# A nanobody against a 3-keto-disaccharide hydrolase domain-containing protein

The target was a bacterial 3-keto-disaccharide hydrolase domain-containing protein: MKRIAIASLLLATTSLHADDWQPEAGFKSLFNGKDLTGWCFRAKTDRKDPKIGEVTEKFDGKTTSSDNYYSAKDGVFSVNFPTEMDKLTGQIYTVEEFPKNFILKLEFRASVNADSGIFIRKPQLQCRDYLVAGPYKELKQYKPQEWNQVEVVVKDGVARCTCNGEVLEAEFKLPETGPIGLEGDRGLMEYRHIQLKAVE

The starting binder was a 118-residue nanobody: EVQLQASGGGLVQPGGSLRLSCAASGITLSKYTMSWYRQAPGKQREVVATINDDGKTAYQDSVEGRFTISRDMAKNTVYLQMNSLKPEDTAVYFCNALKAGRDTEDYWGQGTQVTVSS

The two are predicted to dock like this:
Amino acid sequence: MKRIAIASLLLATTSLHADDWQPEAGFKSLFNGKDLTGWCFRAKTDRKDPKIGEVTEKFDGKTTSSDNYYSAKDGVFSVNFPTEMDKLTGQIYTVEEFPKNFILKLEFRASVNADSGIFIRKPQLQCRDYLVAGPYKELKQYKPQEWNQVEVVVKDGVARCTCNGEVLEAEFKLPETGPIGLEGDRGLMEYRHIQLKAVE
Amino acid sequence: EVQLQASGGGLVQPGGSLRLSCAASGITLSKYTMSWYRQAPGKQREVVATINDDGKTAYQDSVEGRFTISRDMAKNTVYLQMNSLKPEDTAVYFCNALKAGRDTEDYWGQGTQVTVSS
């Protein structure tokens, strides 16, 4: 008389639910939704220099940058700079550089009058509360104080950038390589679902 | 020289109303996004209301429905009508002018004190 013991393996899962989102097929996440792993400060360089600065401080495993202006919580990457009469700006970058063609996707949500930016290798794509100011005054699909989708398609040193399917930049010229970065300038800018797919 | 002169602050009881004015010189309102900011003691400066160059408005959640930003192009003046005032609205209120574009210009007025107290 042979008893087949069916061992029921109960997997007790304890999870920190920062975000249930997963990257699209073929994409990798640049932000884990929990901390600033993979992000860093870099040395400042002349704005006209096509080369990005060297890594100066990494934030692997940290939920907040050393200056407290950048943070990760519940699937959201927050860039929060004070609004002061003397302008204070800063930038945070991926440690990784992206010399191949790629597709970058991310979502942003601007607090009222928030001002930020997305660095694509070195040059900055304006990312702010477009209702208030900026070069993209003709957007009709921008959703103030809601999540908006940015897509950046890089091919042969040129990016096509869209917000909710509307063109921000048709032929945005890029250097040969560089990281992805986020600028803080004023107010709270929230980012999420930052993903990249290298392409041929 | 750009000048933003904010006025109209004062002491008011809870539930009361005030109207702030920001008279601008050296700029034309049609080319600027005008905003009101406030700063309470020990707190960071925060946006209250914004009116862009096209006349579209946005409000902080805590004031929406109670405050109204408007402008008079002929007087080159921006207003903040504050109704149903609460103690938590107590702050110094600042006018701001922002020119949109790649090279942004940002100007601040002197503050005007609003105190909501019984």

All structures and binding changes described here were computed predictions, not measurements. Residues are numbered sequentially along each chain, without an antibody numbering scheme.

The site consisted mostly of loops. The nanobody's CDR1 and CDR2 met target Val112, Leu131 and Val132, while its framework reached target Thr83, Met85, Val112 and Asn113. In CDR3, Asp106 formed a salt bridge with Arg186 on a target strand. Each variant was made from the best binder so far, called the template.

## 1. Positions 100 and 104

Mutating alanine 100 to glutamate and threonine 104 to lysine, both in CDR3, gave a weaker predicted binder. The original residues had only grazed the target. Glu100 formed a salt bridge with target Arg128 but lay near the like-charged Asp115, while Lys104 paired with target Asp115 and Asp185. The new bridges may not have repaid the cost of stripping water from their charges, and the template was kept.

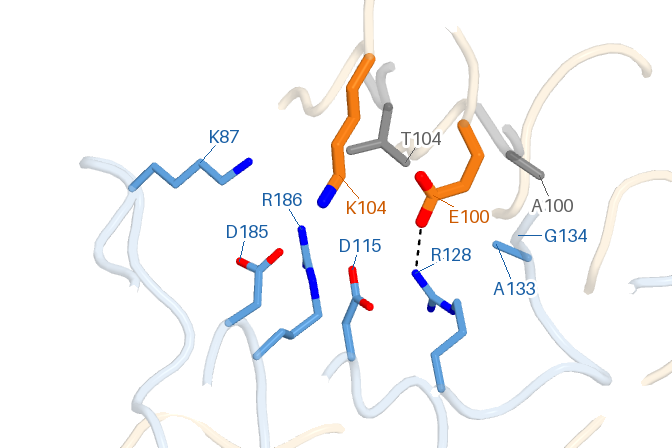
Alanine 100 to glutamate and threonine 104 to lysine near target Asp115, Arg128 and Asp185, with old side chains gray, new ones orange and target residues blue. In every panel, a dashed line is a polar contact in that particular model; only those that persist from model to model count as bonds in the text.

## 2. Positions 53 and 100

With aspartate 53 to glutamate in CDR2 and alanine 100 to glutamate in CDR3, predicted affinity fell sharply. Asp53 had made no consistent contact, and Ala100 had only brushed target Ala133 and Gly134. The variant could not be placed reliably on the target, a result those sparse contacts did not explain.

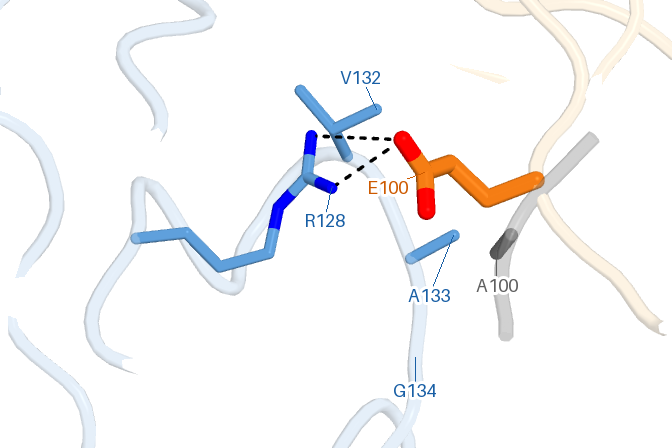
Alanine 100 to glutamate beside target Arg128, Ala133 and Gly134.

## 3. Positions 33 and 99

Against the template, threonine 33 to leucine in CDR1 with lysine 99 to arginine in CDR3 was predicted to lose heavily on binding. Thr33 had rested against target Val132 and hydrogen-bonded to its backbone, whereas Lys99 had no regular partner. No dependable binding mode emerged. Leucine's side chain cannot supply that hydrogen bond, though its effect was not separable from arginine's.

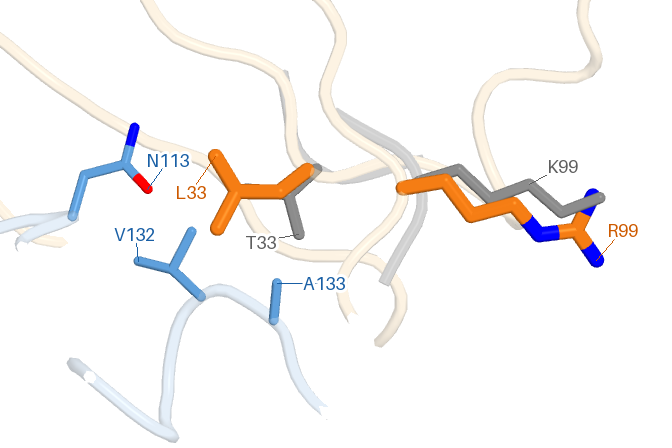
Threonine 33 to leucine and lysine 99 to arginine, overlaid on the template's pose near target Asn113, Val132 and Ala133.

## 4. Positions 33 and 102

Pairing threonine 33 to leucine with arginine 102 to tyrosine in CDR3 hurt modelled binding badly. Arg102 had held no lasting contact, yet the binder's position again became uncertain. Leu33, shared with the previous variant, was the likelier cause.

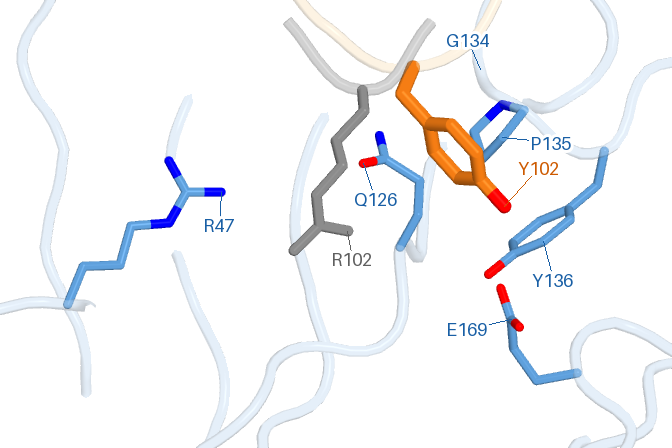
Arginine 102 to tyrosine, overlaid on the template's pose near target Gln126, Pro135 and Tyr136.

## 5. Positions 33 and 54

Threonine 33 to valine, with aspartate 54 to glutamate in CDR2, greatly weakened the predicted interface. Valine, similar in shape to threonine but lacking its hydroxyl, stayed against target Val132 without the backbone hydrogen bond. Position 54, previously unengaged, just reached target Lys137, and framework Tyr37 gained a hydrogen bond to target Arg186. Valine may have given up a polar bond without adding enough nonpolar surface. The starting design remained the template.

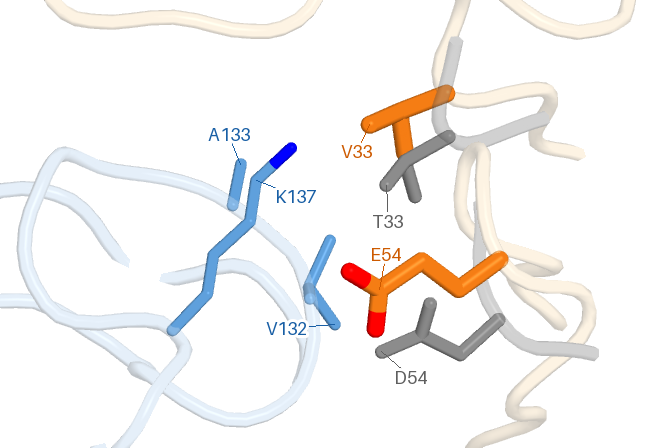
Threonine 33 to valine and aspartate 54 to glutamate, with target Val132, Ala133 and Lys137.

## 6. Positions 33 and 100

Mutating threonine 33 to isoleucine and alanine 100 to glutamate produced a stronger predicted binder, which became the template. Ile33 exchanged threonine's contacts with target Val132 for packing against Ala133. Glu100 formed a salt bridge with target Arg128, touched Ala133 and hydrogen-bonded to the Gly134 backbone.

The surrounding interface shifted. Binder Asn52 moved its hydrogen bond from the backbone of target Leu131 to that of Val132, and binder Tyr37 switched from target Asn113 to Arg186. Binder Arg45 met target Glu84, while binder Lys56 drew back from target Leu131. Since Glu100 had also appeared in two poorer variants, its value probably depended on its partner mutation.

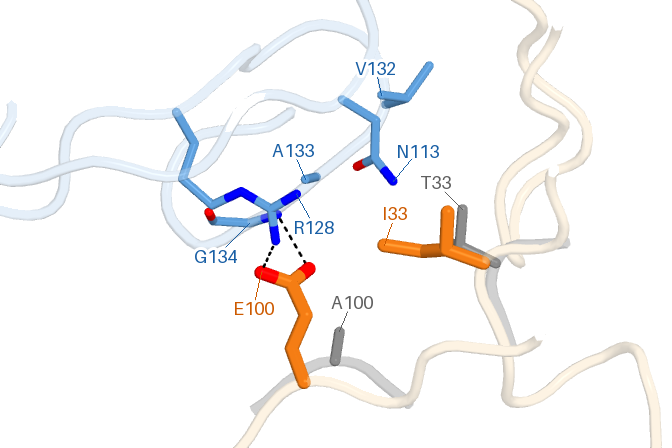
Threonine 33 to isoleucine and alanine 100 to glutamate near target Arg128, Val132, Ala133 and Gly134, with the old binder overlaid on the new pose.

## 7. Positions 33 and 50

After isoleucine 33 to leucine and threonine 50 to glycine in CDR2, computed affinity dropped steeply. Ile33 had lain against target Ala133, and Thr50 against target Asn113 and Val132. The variant found no convincing placement. Moving the branch point of one side chain and deleting the other plausibly disturbed neighbouring parts of the same patch.

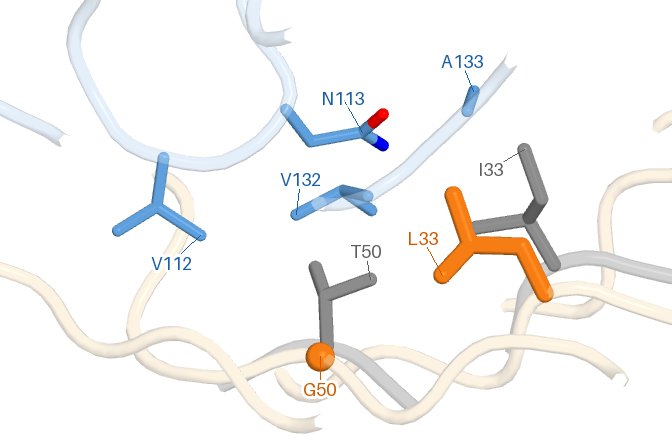
Isoleucine 33 to leucine and threonine 50 to glycine, with target Val112, Asn113, Val132 and Ala133.

## 8. Positions 33 and 59

Isoleucine 33 to methionine, with tyrosine 59 to proline in CDR2, was expected to bind far less well than the template. Tyr59 had only skimmed target Val112, but proline restricts the backbone and removes its amide hydrogen. Flexible methionine might also have fitted target Ala133 less snugly than isoleucine. The modelled complex was too uncertain to distinguish these explanations.

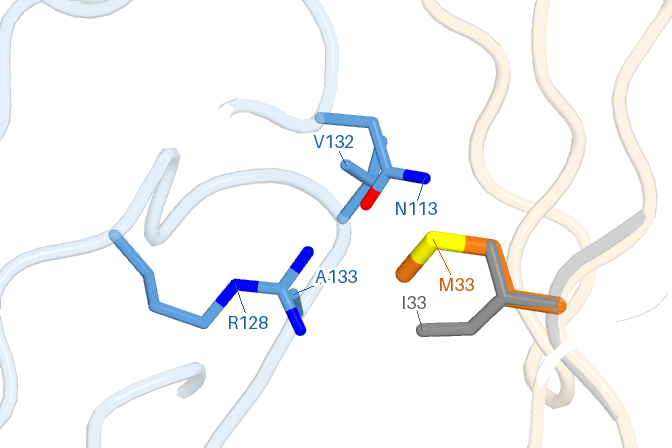
Isoleucine 33 to methionine, overlaid on the template's pose near target Asn113, Arg128, Val132 and Ala133.

## 9. Positions 53 and 54

Changing aspartate 53 to glutamate and aspartate 54 to glutamate helped predicted binding, and both mutations joined the template. The two aspartates had by now formed salt bridges with target Lys137, and the glutamates kept them. Elsewhere, binder Tyr59 gained a backbone hydrogen bond to target Gln145, while binder Glu100 came close to the like charge of target Asp115. The longer acids may have let CDR2 settle while still reaching the lysine. Each had earlier appeared in a much poorer variant, so the benefit seemed to require the pair or the newer template.

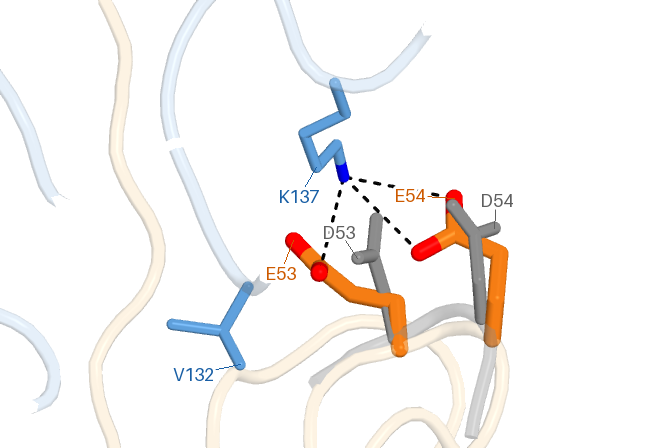
Aspartates 53 and 54 to glutamate, beside target Val132 and Lys137.

## 10. Positions 58 and 59

In the model, alanine 58 to methionine and tyrosine 59 to serine, both in CDR2, severely weakened the interface. Ala58 had sat against target Val112, next to the bond between binder Tyr59 and target Gln145. No reliable arrangement was found. Methionine may have crowded a close contact, or losing the aromatic ring may have loosened the local backbone.

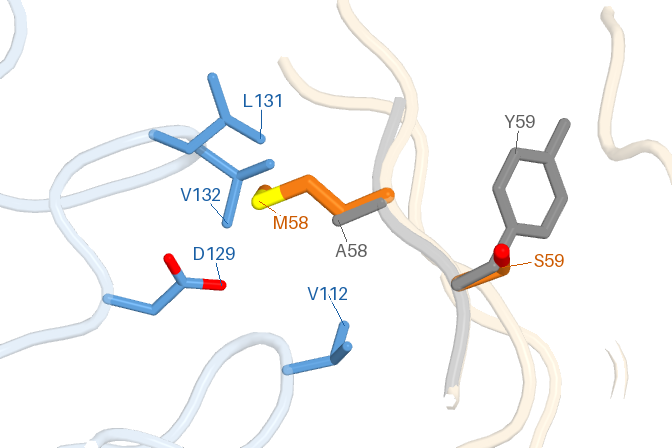
Alanine 58 to methionine and tyrosine 59 to serine, overlaid on the template's pose near target Val112, Asp129 and Leu131.

## 11. Positions 35 and 54

Serine 35 to asparagine in CDR1, with glutamate 54 to aspartate, left a much weaker predicted binder. Asn35 turned a glancing contact with target Asn113 into a hydrogen bond, and Asp54 still paired with target Lys137. However, binder Tyr59 lost its bond to target Gln145, suggesting that the shorter acid or the larger residue 35 had displaced CDR2.

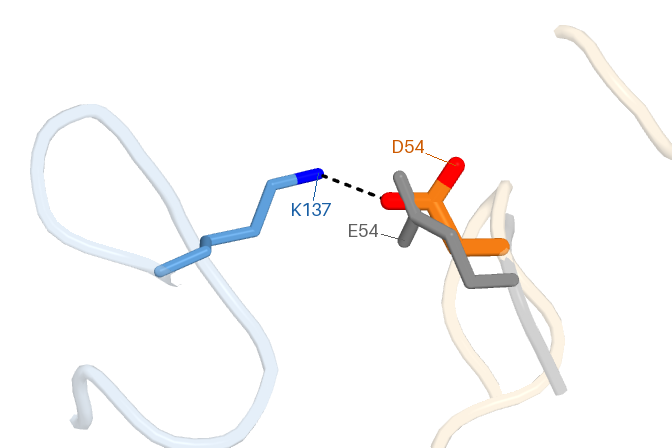
Glutamate 54 to aspartate beside target Lys137.

## 12. Positions 54 and 98

With glutamate 54 to aspartate and leucine 98 to isoleucine in CDR3, predicted affinity worsened greatly. Both positions kept their target partners, Lys137 and Arg186 respectively, and binder Glu100 no longer lay close to target Asp115. Yet the bond from binder Tyr59 to target Gln145 disappeared again. Its loss in both Asp54 variants suggested that side-chain length mattered here, although neither isolated that mutation.

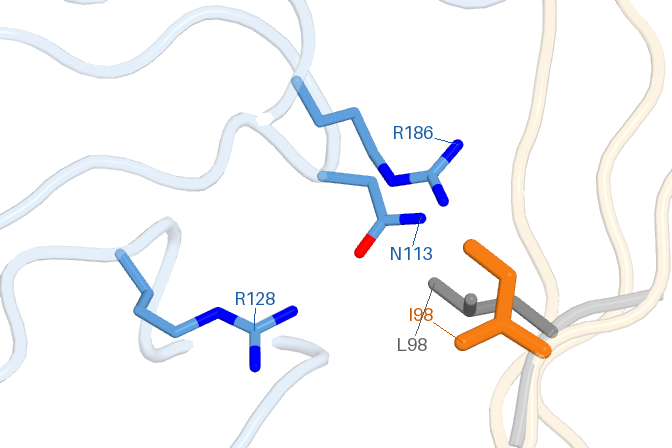
Leucine 98 to isoleucine, with target Asn113, Arg128 and Arg186.

## 13. Positions 52 and 59

Compared with the template, asparagine 52 to lysine and tyrosine 59 to leucine in CDR2 lost by a wide margin in computed binding. Asn52 had nestled against target Val132 and hydrogen-bonded to its backbone, a role probably ill suited to a long, charged lysine. Leu59 could in principle have kept the backbone bond to target Gln145, but the variant's placement was unresolved.

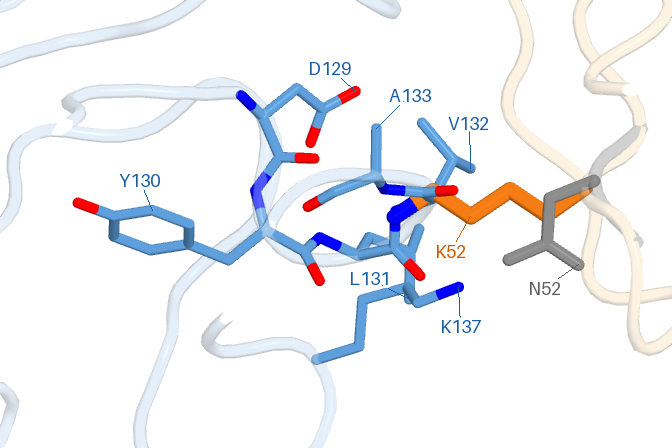
Asparagine 52 to lysine, overlaid on the template's pose near target Leu131, Val132 and Lys137.

## 14. Positions 56 and 106

Lysine 56 to phenylalanine in CDR2 and aspartate 106 to phenylalanine in CDR3 hurt predicted binding severely. Phe56, like the lysine, only brushed target Leu131 and Val132. Phe106 gave up the salt bridge with target Arg186 for marginal contact with Thr83 and Asp86. Binder Arg45 gained a backbone hydrogen bond to target Thr83, but binder Asn52 and Tyr59 lost their hydrogen bonds, and binder Leu98 left target Arg186. Removing the charge at 106 was the more plausible cause.

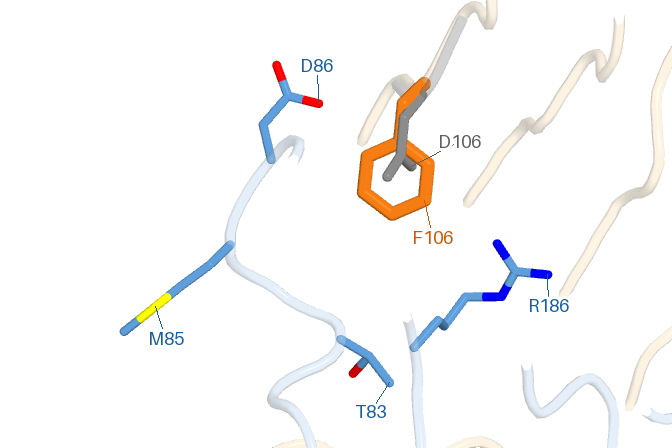
Aspartate 106 to phenylalanine, with target Thr83, Met85, Asp86 and Arg186.

## 15. Positions 56 and 100

The modelled interface was much weaker with lysine 56 to tyrosine and glutamate 100 to arginine. Tyr56 leaned on target Leu131, and Arg100 hydrogen-bonded to the backbone of target Tyr130, Leu131, Ala133 and Gly134. However, the salt bridge with target Arg128 was gone. Binder Gln44 and Thr50 lost contact with target Asn80 and Asn113 respectively, and binder Asn52 returned its hydrogen bond to target Leu131. The new bonds apparently did not compensate for the lost charge pair and altered fit.

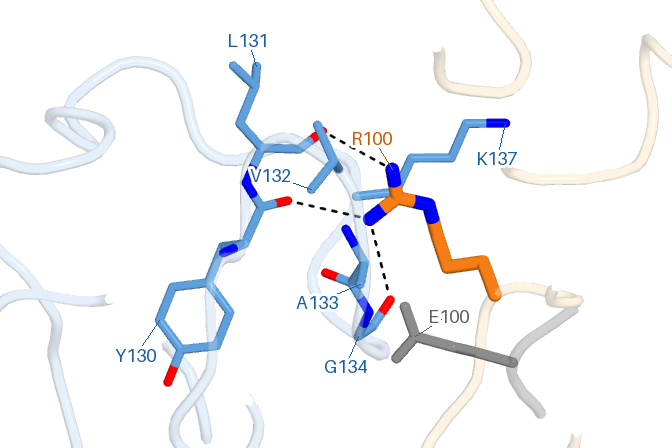
Glutamate 100 to arginine near target Tyr130, Leu131, Ala133 and Gly134, with the old binder overlaid on the new pose.

## 16. Positions 56 and 100

Mutating lysine 56 to leucine and glutamate 100 to alanine gave a far weaker predicted binder. Its position on the target was poorly defined. Lys56 had made only light contact, so losing the bridge from Glu100 to target Arg128 offered the simpler explanation. Still, every variant that replaced Lys56 fared badly, and a role for it could not be excluded.

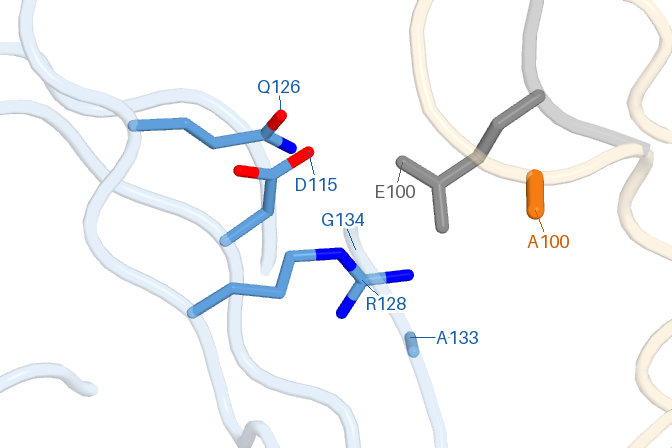
Glutamate 100 to alanine, overlaid on the template's pose near target Asp115, Arg128 and Ala133.

## The resulting design and the target's preferences

The best design was variant 9: EVQLQASGGGLVQPGGSLRLSCAASGITLSKYIMSWYRQAPGKQREVVATINEEGKTAYQDSVEGRFTISRDMAKNTVYLQMNSLKPEDTAVYFCNALKEGRDTEDYWGQGTQVTVSS

It carried threonine 33 to isoleucine, aspartates 53 and 54 to glutamate, and alanine 100 to glutamate. Its interface was modelled with confidence, and its predicted binding was far better than that of the starting design.

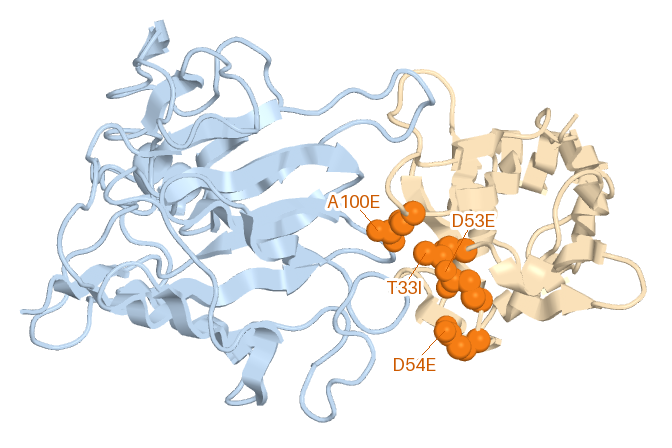
The whole final complex, with the target pale blue, the binder pale orange and side chains that differ from the start as orange spheres.

The predictions favored acidic binder residues opposite the target's basic ones: Glu53 and Glu54 at Lys137, Glu100 at Arg128, and Asp106 at Arg186. They also favored a close fit against the target's loops, with binder Ile33 on target Ala133, binder Thr50 and Asn52 at target Val132, and the compact binder Val47 and Ala58 on target Val112. The binder's aromatic Tyr37 and Trp108 covered the loop around target Thr83, its Leu98 lay against target Arg186, and its Gln44 side chain and Tyr59 backbone hydrogen-bonded to target Asn80 and Gln145. The framework contacts were never tested by mutation.

The predictions disfavored variants with leucine, methionine or valine at binder position 33, glycine at 50, long side chains at 52 or 58, replacements for Lys56 or Tyr59, a return to the shorter acid at 54, or loss of the acids at 100 and 106. Because mutations always came in pairs, these assignments remained inferences. Overall, the predictions favored complementary charges combined with a snug fit, and extra salt bridges or hydrogen bonds did not guarantee a gain.